# Single edits to a minibinder against a bacterial GIY-YIG nuclease

The starting design was an 85-residue minibinder with helical segments and a highly charged C-terminal tail. Its target was a GIY-YIG nuclease family protein from bacteria, and how it sat on that protein could not be predicted with confidence.

Starting design: MSDDLDENSPANIRNRRFLAAVRVYIAKRGGRISRKMARIAKRVAPKVKNPKYRRALEELLRQVESGEIQFPPGAPPDDRDRDDR

Target: MANECIWTGASGKKYKYTIYAMDTDWNDVAGNYIFAKETSPHNWVAVYIGETESFKERLPNHNELPCVHRNGGTHIHAHTNSDSSARLEEEADLLADQGTPCNQ

A model of the two together, with the target as the first chain:
């Protein structure tokens, strides 16, 4: 039942994300995340791209939730990664390819 | 004989990809950078050990600070010039 979505960066590298509900009870782990909307079955558009040292600390009260809601975000895609340099590289790679309205 | 080639080491592949990502971002936005991407670049720069890639990233950040690479319109000024007075 876990759904997955593959996001492609500007480099052509592919990143596998797991799809979660907005009200997920997050673990205290580091990783990359995308607030996303499903535009048609299995087709996702990124609304906000980020990384964090802790999903539990960052995601429930995210400062961009009002923007995400205005732009139709319904789900959070995420995967864990404890390597901060890798998380920053991935975030930049995805941001370079995606037109995310809430990463201004 | 090269077990860790400068250009093919995992760190240098990562550095090259990061620089390319930032440059693509700027090109797609008419020469502008978001504050988010600029913050990412600032966090990455001190972690880059290879001098070629570090200098390239530092030069990009210098261009942001000089206004050669601009932010989107309407952003408020940074308050760093008012440090803890």
């Amino acid at each position: 039942m876990a759904n997955e979505c593959i996001w492609t960066g500007a480099s052509g590298k592919k990143y596998k994300y797991t799809i979660y509900a907005m009200d997920t009870d997050w673990n205290d782990v580091a990783g990359n995340y995308i607030f996303a909307k499903e535009t048609s079955p299995h087709n996702w558009v990124a609304v906000y791209i980020g990384e964090t040292e802790s999903f539990k600390e960052r995601l429930p009260n995210h400062n961009e939730l009002p923007c995400v809601h205005r732009n139709g975000g319904t789900h959070i895609h995420a995967h864990t990664n404890s390597d901060s340099s890798a998380r920053l590289e991935e975030e930049a790679d995805l941001l370079a390819d995606q037109g995310t309205p809430c990463n201004q | 004989m090269s077990d860790d080639l400068d250009e093919n080491s995992p760190a240098n592949i990562r550095n090259r990809r990061f620089l390319a990502a930032v440059r693509v971002y700027i090109a797609k936005r008419g020469g502008r950078i978001s504050r988010k991407m600029a913050r990412i670049a600032k966090r990455v720069a001190p972690k880059v050990k290879n001098p070629k890639y570090r200098r390239a990233l530092e030069e990009l950040l210098r261009q942001v600070e000089s206004g050669e690479i601009q932010f989107p319109p309407g952003a408020p000024p940074d308050d760093r010039d008012r440090d803890d007075r």

All structures were predicted, and each edit's effect came from comparing modelled interfaces, with nothing measured. Every round changed one binder residue in the baseline, the best design up to that point.

## Round 1: Lys28→Ala

Lys28→Ala, in the binder's first helix, ranked lower than the starting design. The edit replaced a long, positively charged side chain with a methyl group. Neither version had a dependable placement on the target, so no particular contact could be blamed. Lys28 was kept.

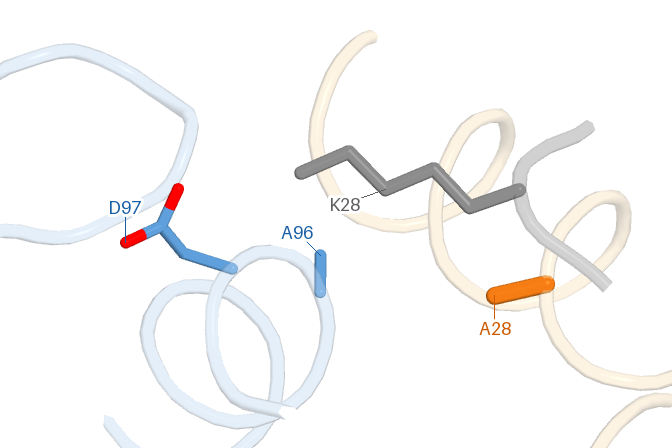
Lys28→Ala, with the old side chain in gray, the new one in orange, and target residues Ala96 and Asp97 in blue. These views use one predicted model apiece and draw its polar contacts as dashes; only those that persist from model to model count as bonds in the text.

## Round 2: Tyr25→Arg

With Tyr25→Arg, also in the first helix, predicted affinity was lower. An aromatic ring gave way to a flexible, charged side chain, but the binding mode was uncertain both before and after, leaving no contacts to interpret. The starting design remained the baseline.

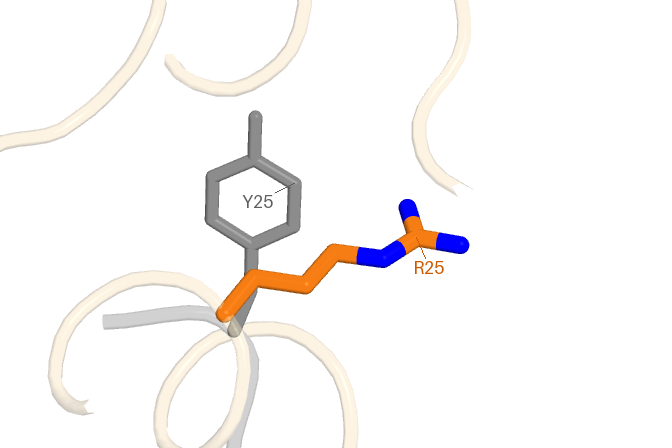
Tyr25→Arg, with the old binder laid onto the new pose and no target residue near enough to draw.

## Round 3: Arg14→Pro

Arg14→Pro was predicted to be damaging. Proline lacks the backbone amide hydrogen used in helical hydrogen bonding, so it may have disturbed the first helix, and it also removed a positive charge. Neither explanation could be checked while the complex remained poorly defined. The edit was dropped.

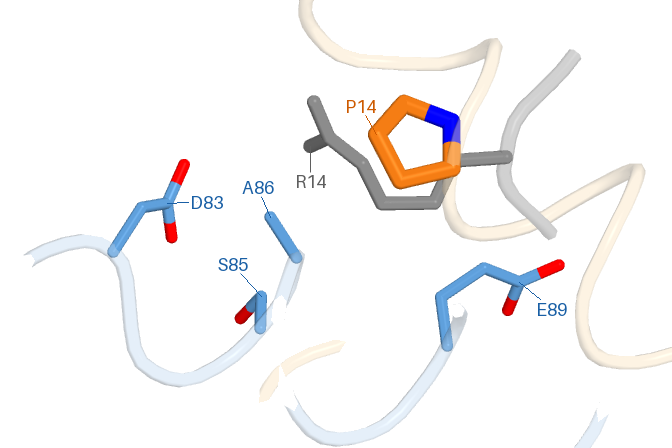
Arg14→Pro, shown with target residues Asp83, Ser85, Ala86 and Glu89.

## Round 4: Tyr25→Phe

The design carrying Tyr25→Phe was expected to be a much stronger binder. It also had a well-defined pose for the first time, with Phe25 resting against Leu95 and Ala96 on a target helix.

Only the ring's hydroxyl had been removed. Leucine and alanine side chains offer no hydrogen-bonding partner, so this patch probably suited a plain hydrocarbon ring better than tyrosine's polar tip or the arginine tried earlier. This design became the baseline.

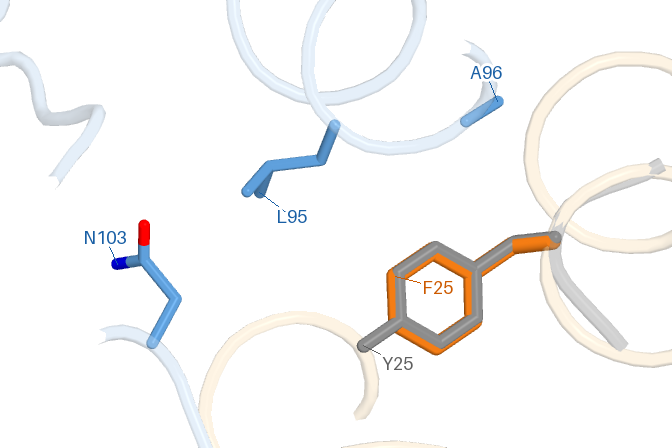
Tyr25→Phe, shown with target residues Leu95, Ala96 and Asn103.

## Round 5: Arg35→Tyr

Arg35→Tyr, in the second helix, greatly improved predicted binding. The direct contact stayed the same: both residues made a backbone-to-backbone hydrogen bond with Gln104, the target's last residue.

The gains appeared elsewhere. Binder Lys36 formed a hydrogen bond to Tyr48 on a target strand, and binder Pro77 settled against target Gln104. Tyrosine may have helped seat this part of the binder so that other residues could engage. It was carried forward alongside Phe25.

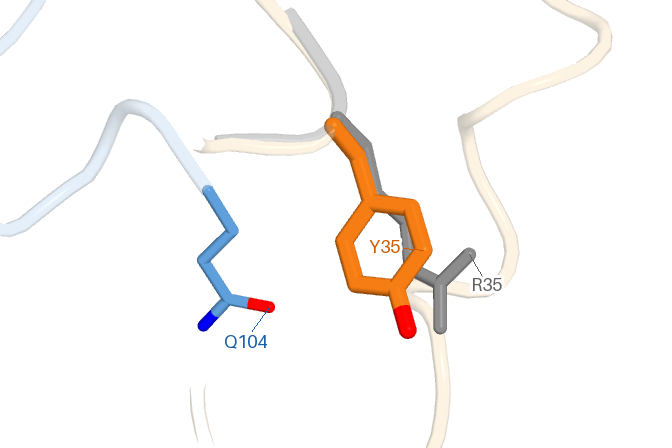
Arg35→Tyr beside target Gln104.

## Round 6: Asp79→Asn

Asp79→Asn, in a helical stretch near the binder's C terminus, left predicted binding essentially unchanged. The aspartate had touched and hydrogen-bonded to target Asn63, while lying close to the negative charge of target Glu64. The neutral asparagine made no lasting contact.

Relief from repulsion may have offset the lost hydrogen bond, or neither interaction mattered much. The baseline kept Asp79.

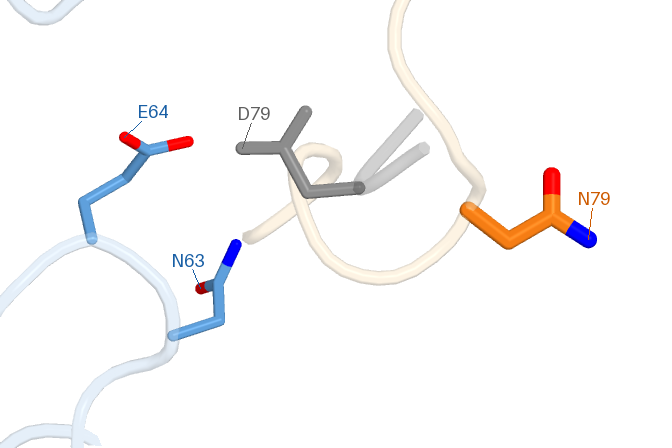
Asp79→Asn, shown with target residues Asn63 and Glu64.

## Round 7: Arg29→Asn

After Arg29→Asn, in the first helix, the design ranked far lower. Arginine had donated a hydrogen bond to the backbone of Gln98 in a target loop. With asparagine, the binder could no longer be placed reliably.

Asparagine can also donate hydrogen bonds, but it is much shorter and less favorable in helices. Lost reach or a less stable helix could each have contributed. Arg29 stayed.

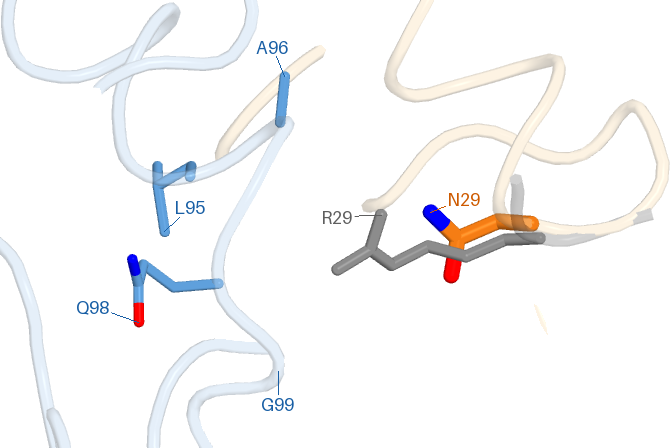
Arg29→Asn, shown with target residues Leu95, Ala96, Gln98 and Gly99.

## Round 8: Ala41→Val

Predicted affinity was higher with Ala41→Val, in the second helix. Neither residue made consistent contact with the target, yet the interface shifted. Binder Lys36 gained packing against target Glu91, and binder Arg17 moved from target Glu89 to Ser11. Binder Arg14 and Ala21 lost contact with target Ser85 and Ala92, respectively.

The bulkier valine may have adjusted how the binder's helices fitted together, although the contacts did not establish a cause. Val41 joined Phe25 and Tyr35 in the baseline.

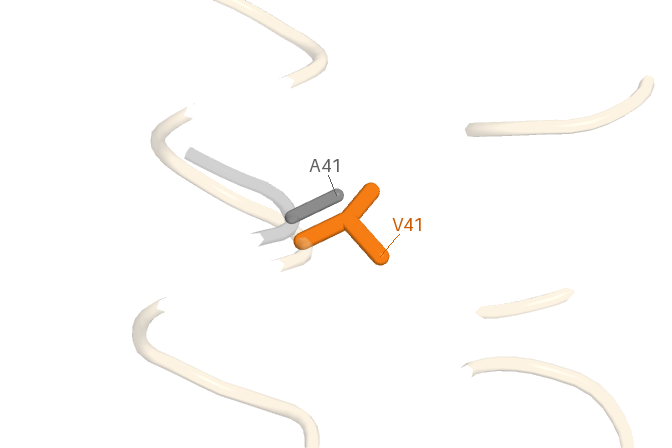
Ala41→Val, with no target residue close enough to appear.

## Round 9: Lys36→Phe

Lys36→Phe, in the second helix, was predicted to be severely damaging. Lysine had hydrogen-bonded to target Tyr48 and had lain against target Glu91, forming a salt bridge with it. In the edited complex the binder adopted a different pose, with Phe36 against target Ser11, Lys13 and Glu89.

A phenyl ring can supply neither of those polar bonds, which suggested that lysine's charged tip helped fix the binder's orientation. Lys36 was retained.

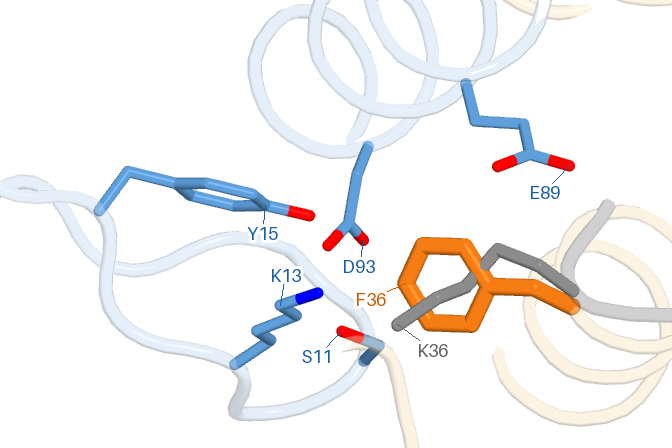
Lys36→Phe, with the old binder overlaid on the new pose and target residues Ser11, Lys13, Tyr15, Glu89 and Asp93 drawn.

## Round 10: Ile40→Leu

The Ile40→Leu variant was expected to be a weaker binder. From the second helix, isoleucine had fitted against target Leu88, Glu91 and Ala92, whereas leucine reached only the last two. Binder Arg14 and Arg17 picked up some packing, but Arg17 left target Ser11, binder Phe18 left target Glu89, and binder Lys36 lost its hydrogen bond to target Tyr48.

The two side chains are hydrophobic isomers, so shape was the likely cause: branching nearer the backbone appeared to fit this surface better. The baseline kept Ile40.

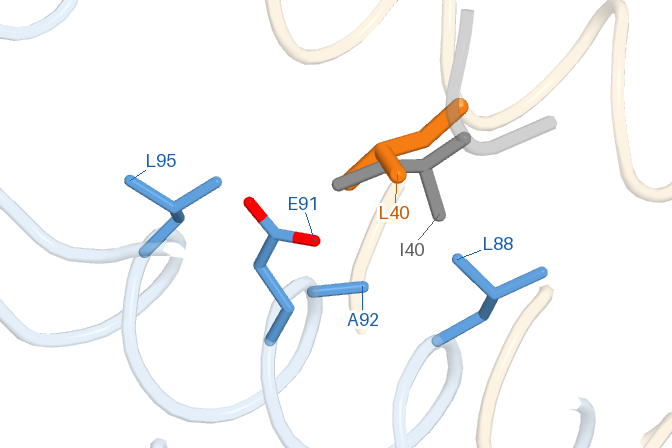
Ile40→Leu, shown with target residues Leu88, Glu91, Ala92 and Leu95.

## Round 11: Asp78→Tyr

Asp78→Tyr was predicted to be tolerated, ranking about level with the baseline. This position lay in a loop near the binder's C terminus, and neither side chain engaged the target steadily. An added aromatic ring apparently offered little without a surface to rest on, and the edit was not adopted.

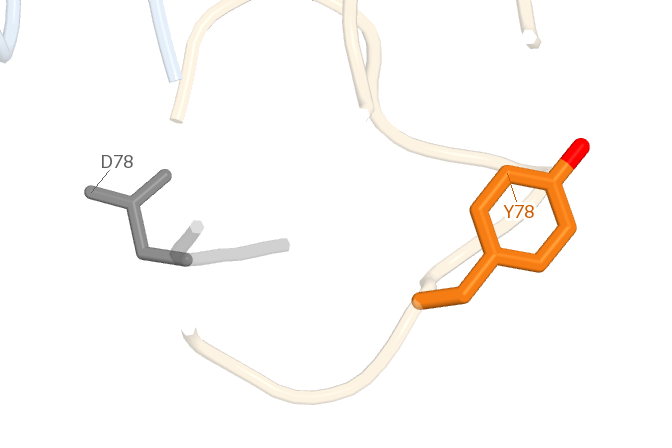
Asp78→Tyr, with the old binder superimposed on the new pose and no target residue within drawing range.

## Round 12: Phe25→Gly

Phe25→Gly sharply reduced predicted binding. The ring had covered target Leu95 and Ala96, while glycine only grazed Ala96. Binder Lys28 traded its hydrogen bond to the Ala96 backbone for a salt bridge with target Asp97. New contacts from binder Lys36 to target Leu95 and from binder Asp81 to target Arg58 did not compensate.

Together with the tyrosine and arginine results, this suggested that position 25 needed both bulk and nonpolar character. Glycine may also have loosened the helix. Phe25 stayed.

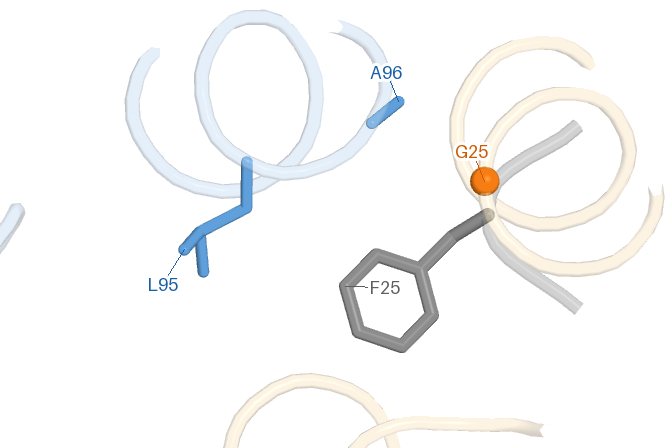
Phe25→Gly beside target residues Leu95 and Ala96.

## Round 13: Arg14→His

With Arg14→His, predicted affinity was far lower. Arginine had extended from the first helix to lie along target Glu89 and form a salt bridge with it. Histidine still touched Glu89 and made a hydrogen bond, but the salt bridge disappeared, as did binder Phe18's contact with the same glutamate.

Histidine is shorter and mostly uncharged at neutral pH, so its hydrogen bond was probably a poor substitute for the charge pair. The edit was discarded.

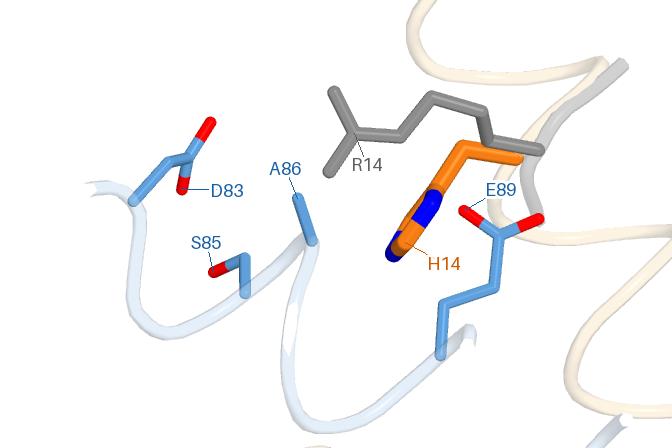
Arg14→His, shown with target residues Asp83, Ser85, Ala86 and Glu89.

## Round 14: Lys47→Tyr

Lys47→Tyr, in the second helix, ranked about the same as the baseline. Lysine's hydrogen bond to target Ser84 gave way to a glancing contact with target Ser85, and binder Arg14 lost its packing against target Glu89.

The serine hydrogen bond seemed to contribute little, as is common where water can take a partner's place. With no advantage to the change, Lys47 remained.

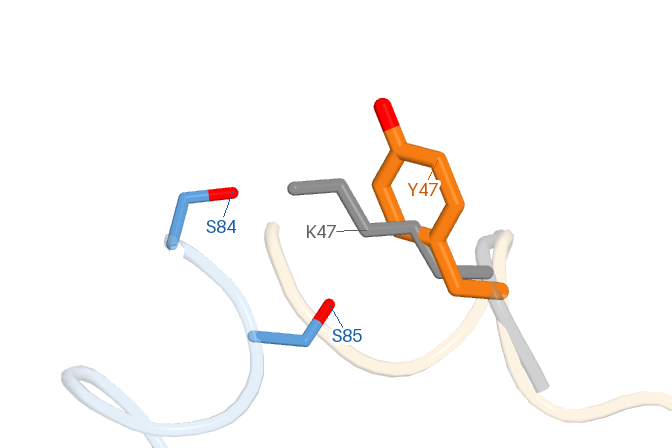
Lys47→Tyr near target residues Ser84 and Ser85.

## Round 15: Asp78→Leu

Predicted binding was effectively unchanged by Asp78→Leu. Like aspartate and tyrosine, leucine found no persistent partner on the target. Similar results for acidic, aromatic and aliphatic side chains suggested that this loop position lay outside the working interface. The baseline was left alone.

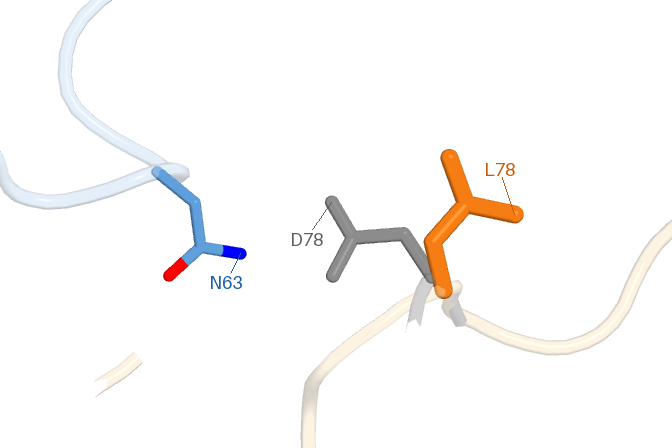
Asp78→Leu, shown with target Asn63.

## Round 16: Tyr35→Phe

Tyr35→Phe gave a design expected to be a much weaker binder. In the baseline, Tyr35 now packed against target Gln104 as well as sharing a backbone hydrogen bond with it. Phenylalanine kept only the backbone bond. The binder's tail gained a salt bridge from Asp81 to target Arg58 and packing from Asp83 to target Glu51 and Thr52, without making up the loss.

Arginine, tyrosine and phenylalanine all made the backbone bond, so that bond could not explain the preference. The hydroxyl-bearing ring appeared to matter, perhaps for positioning, though no hydrogen bond from the hydroxyl to the target was seen. Tyr35 was kept.

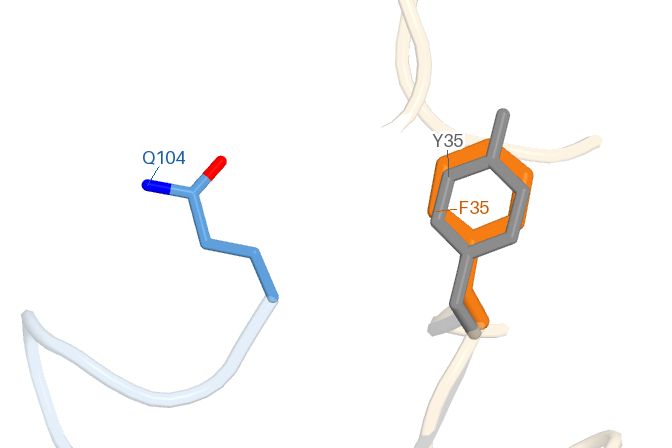
Tyr35→Phe beside target Gln104.

## Round 17: Arg14→Tyr

Arg14→Tyr was predicted to be strongly damaging. Tyrosine preserved the packing against target Glu89 but could not form the salt bridge, and a new one between binder Lys28 and target Asp97 did not rescue the design.

Proline, histidine and tyrosine had all ranked below arginine, consistent with a need for positive charge here. Arg14 was retained.

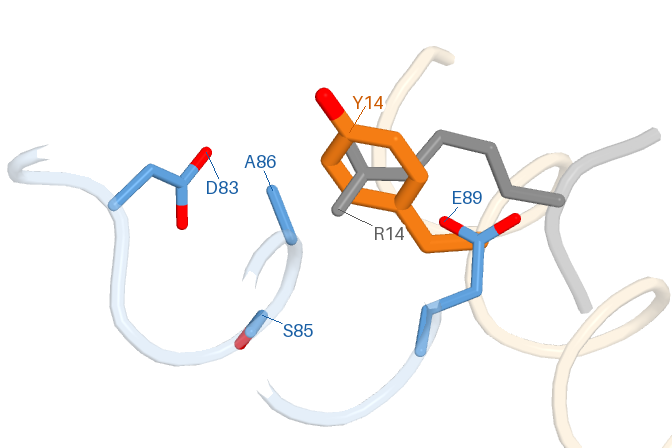
Arg14→Tyr, shown with target residues Asp83, Ser85, Ala86 and Glu89.

## The final design: Tyr25→Phe, Arg35→Tyr and Ala41→Val

The best design carried these three edits and ranked far higher than the start. Its interface was confidently predicted, with the first two binder helices lying mainly against the target's helical stretch from Ser84 to Asp97.

Final design: MSDDLDENSPANIRNRRFLAAVRVFIAKRGGRISYKMARIVKRVAPKVKNPKYRRALEELLRQVESGEIQFPPGAPPDDRDRDDR

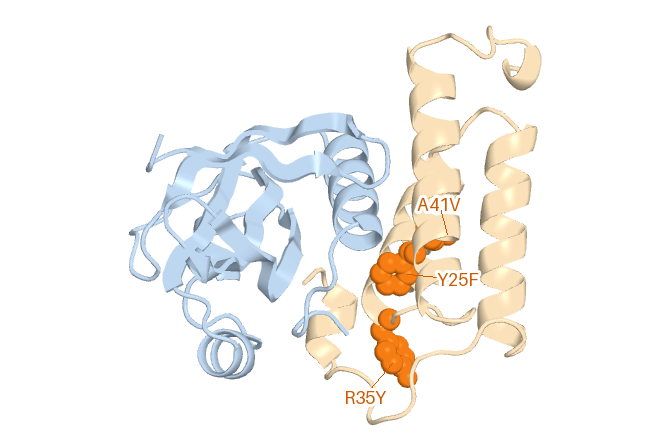
The whole final complex, with the target in pale blue, the binder in pale orange, and side chains that differ from the start as orange spheres.

## What this target wants from a binder

The predictions favored closely fitted nonpolar packing along that target helix. Binder position 25 did best with a large hydrophobic ring over target Leu95 and Ala96, and position 40 preferred isoleucine to leucine against target Leu88, Glu91 and Ala92. Binder Phe18, Val24, Met37 and Val44 extended this surface but were never varied. Valine at position 41 seemed to help indirectly.

Around that packing, the predictions favored long, positive binder side chains: Arg14 for target Glu89, and Lys36 for target Glu91 and Tyr48. Arginine was also strongly preferred to asparagine at binder position 29, although its bond to target Gln98 was not among the final contacts. At position 35, beside target Gln104, tyrosine was the best of the three residues tried.

The changes to avoid were removing those positive charges, placing a polar or tiny residue at position 25, and dropping the hydroxyl at position 35. Tyrosine and phenylalanine were preferred in opposite order at those two sites, so even a conservative swap had to be judged by its surroundings. The edits tried at binder positions 47, 78 and 79 made little difference to predicted binding.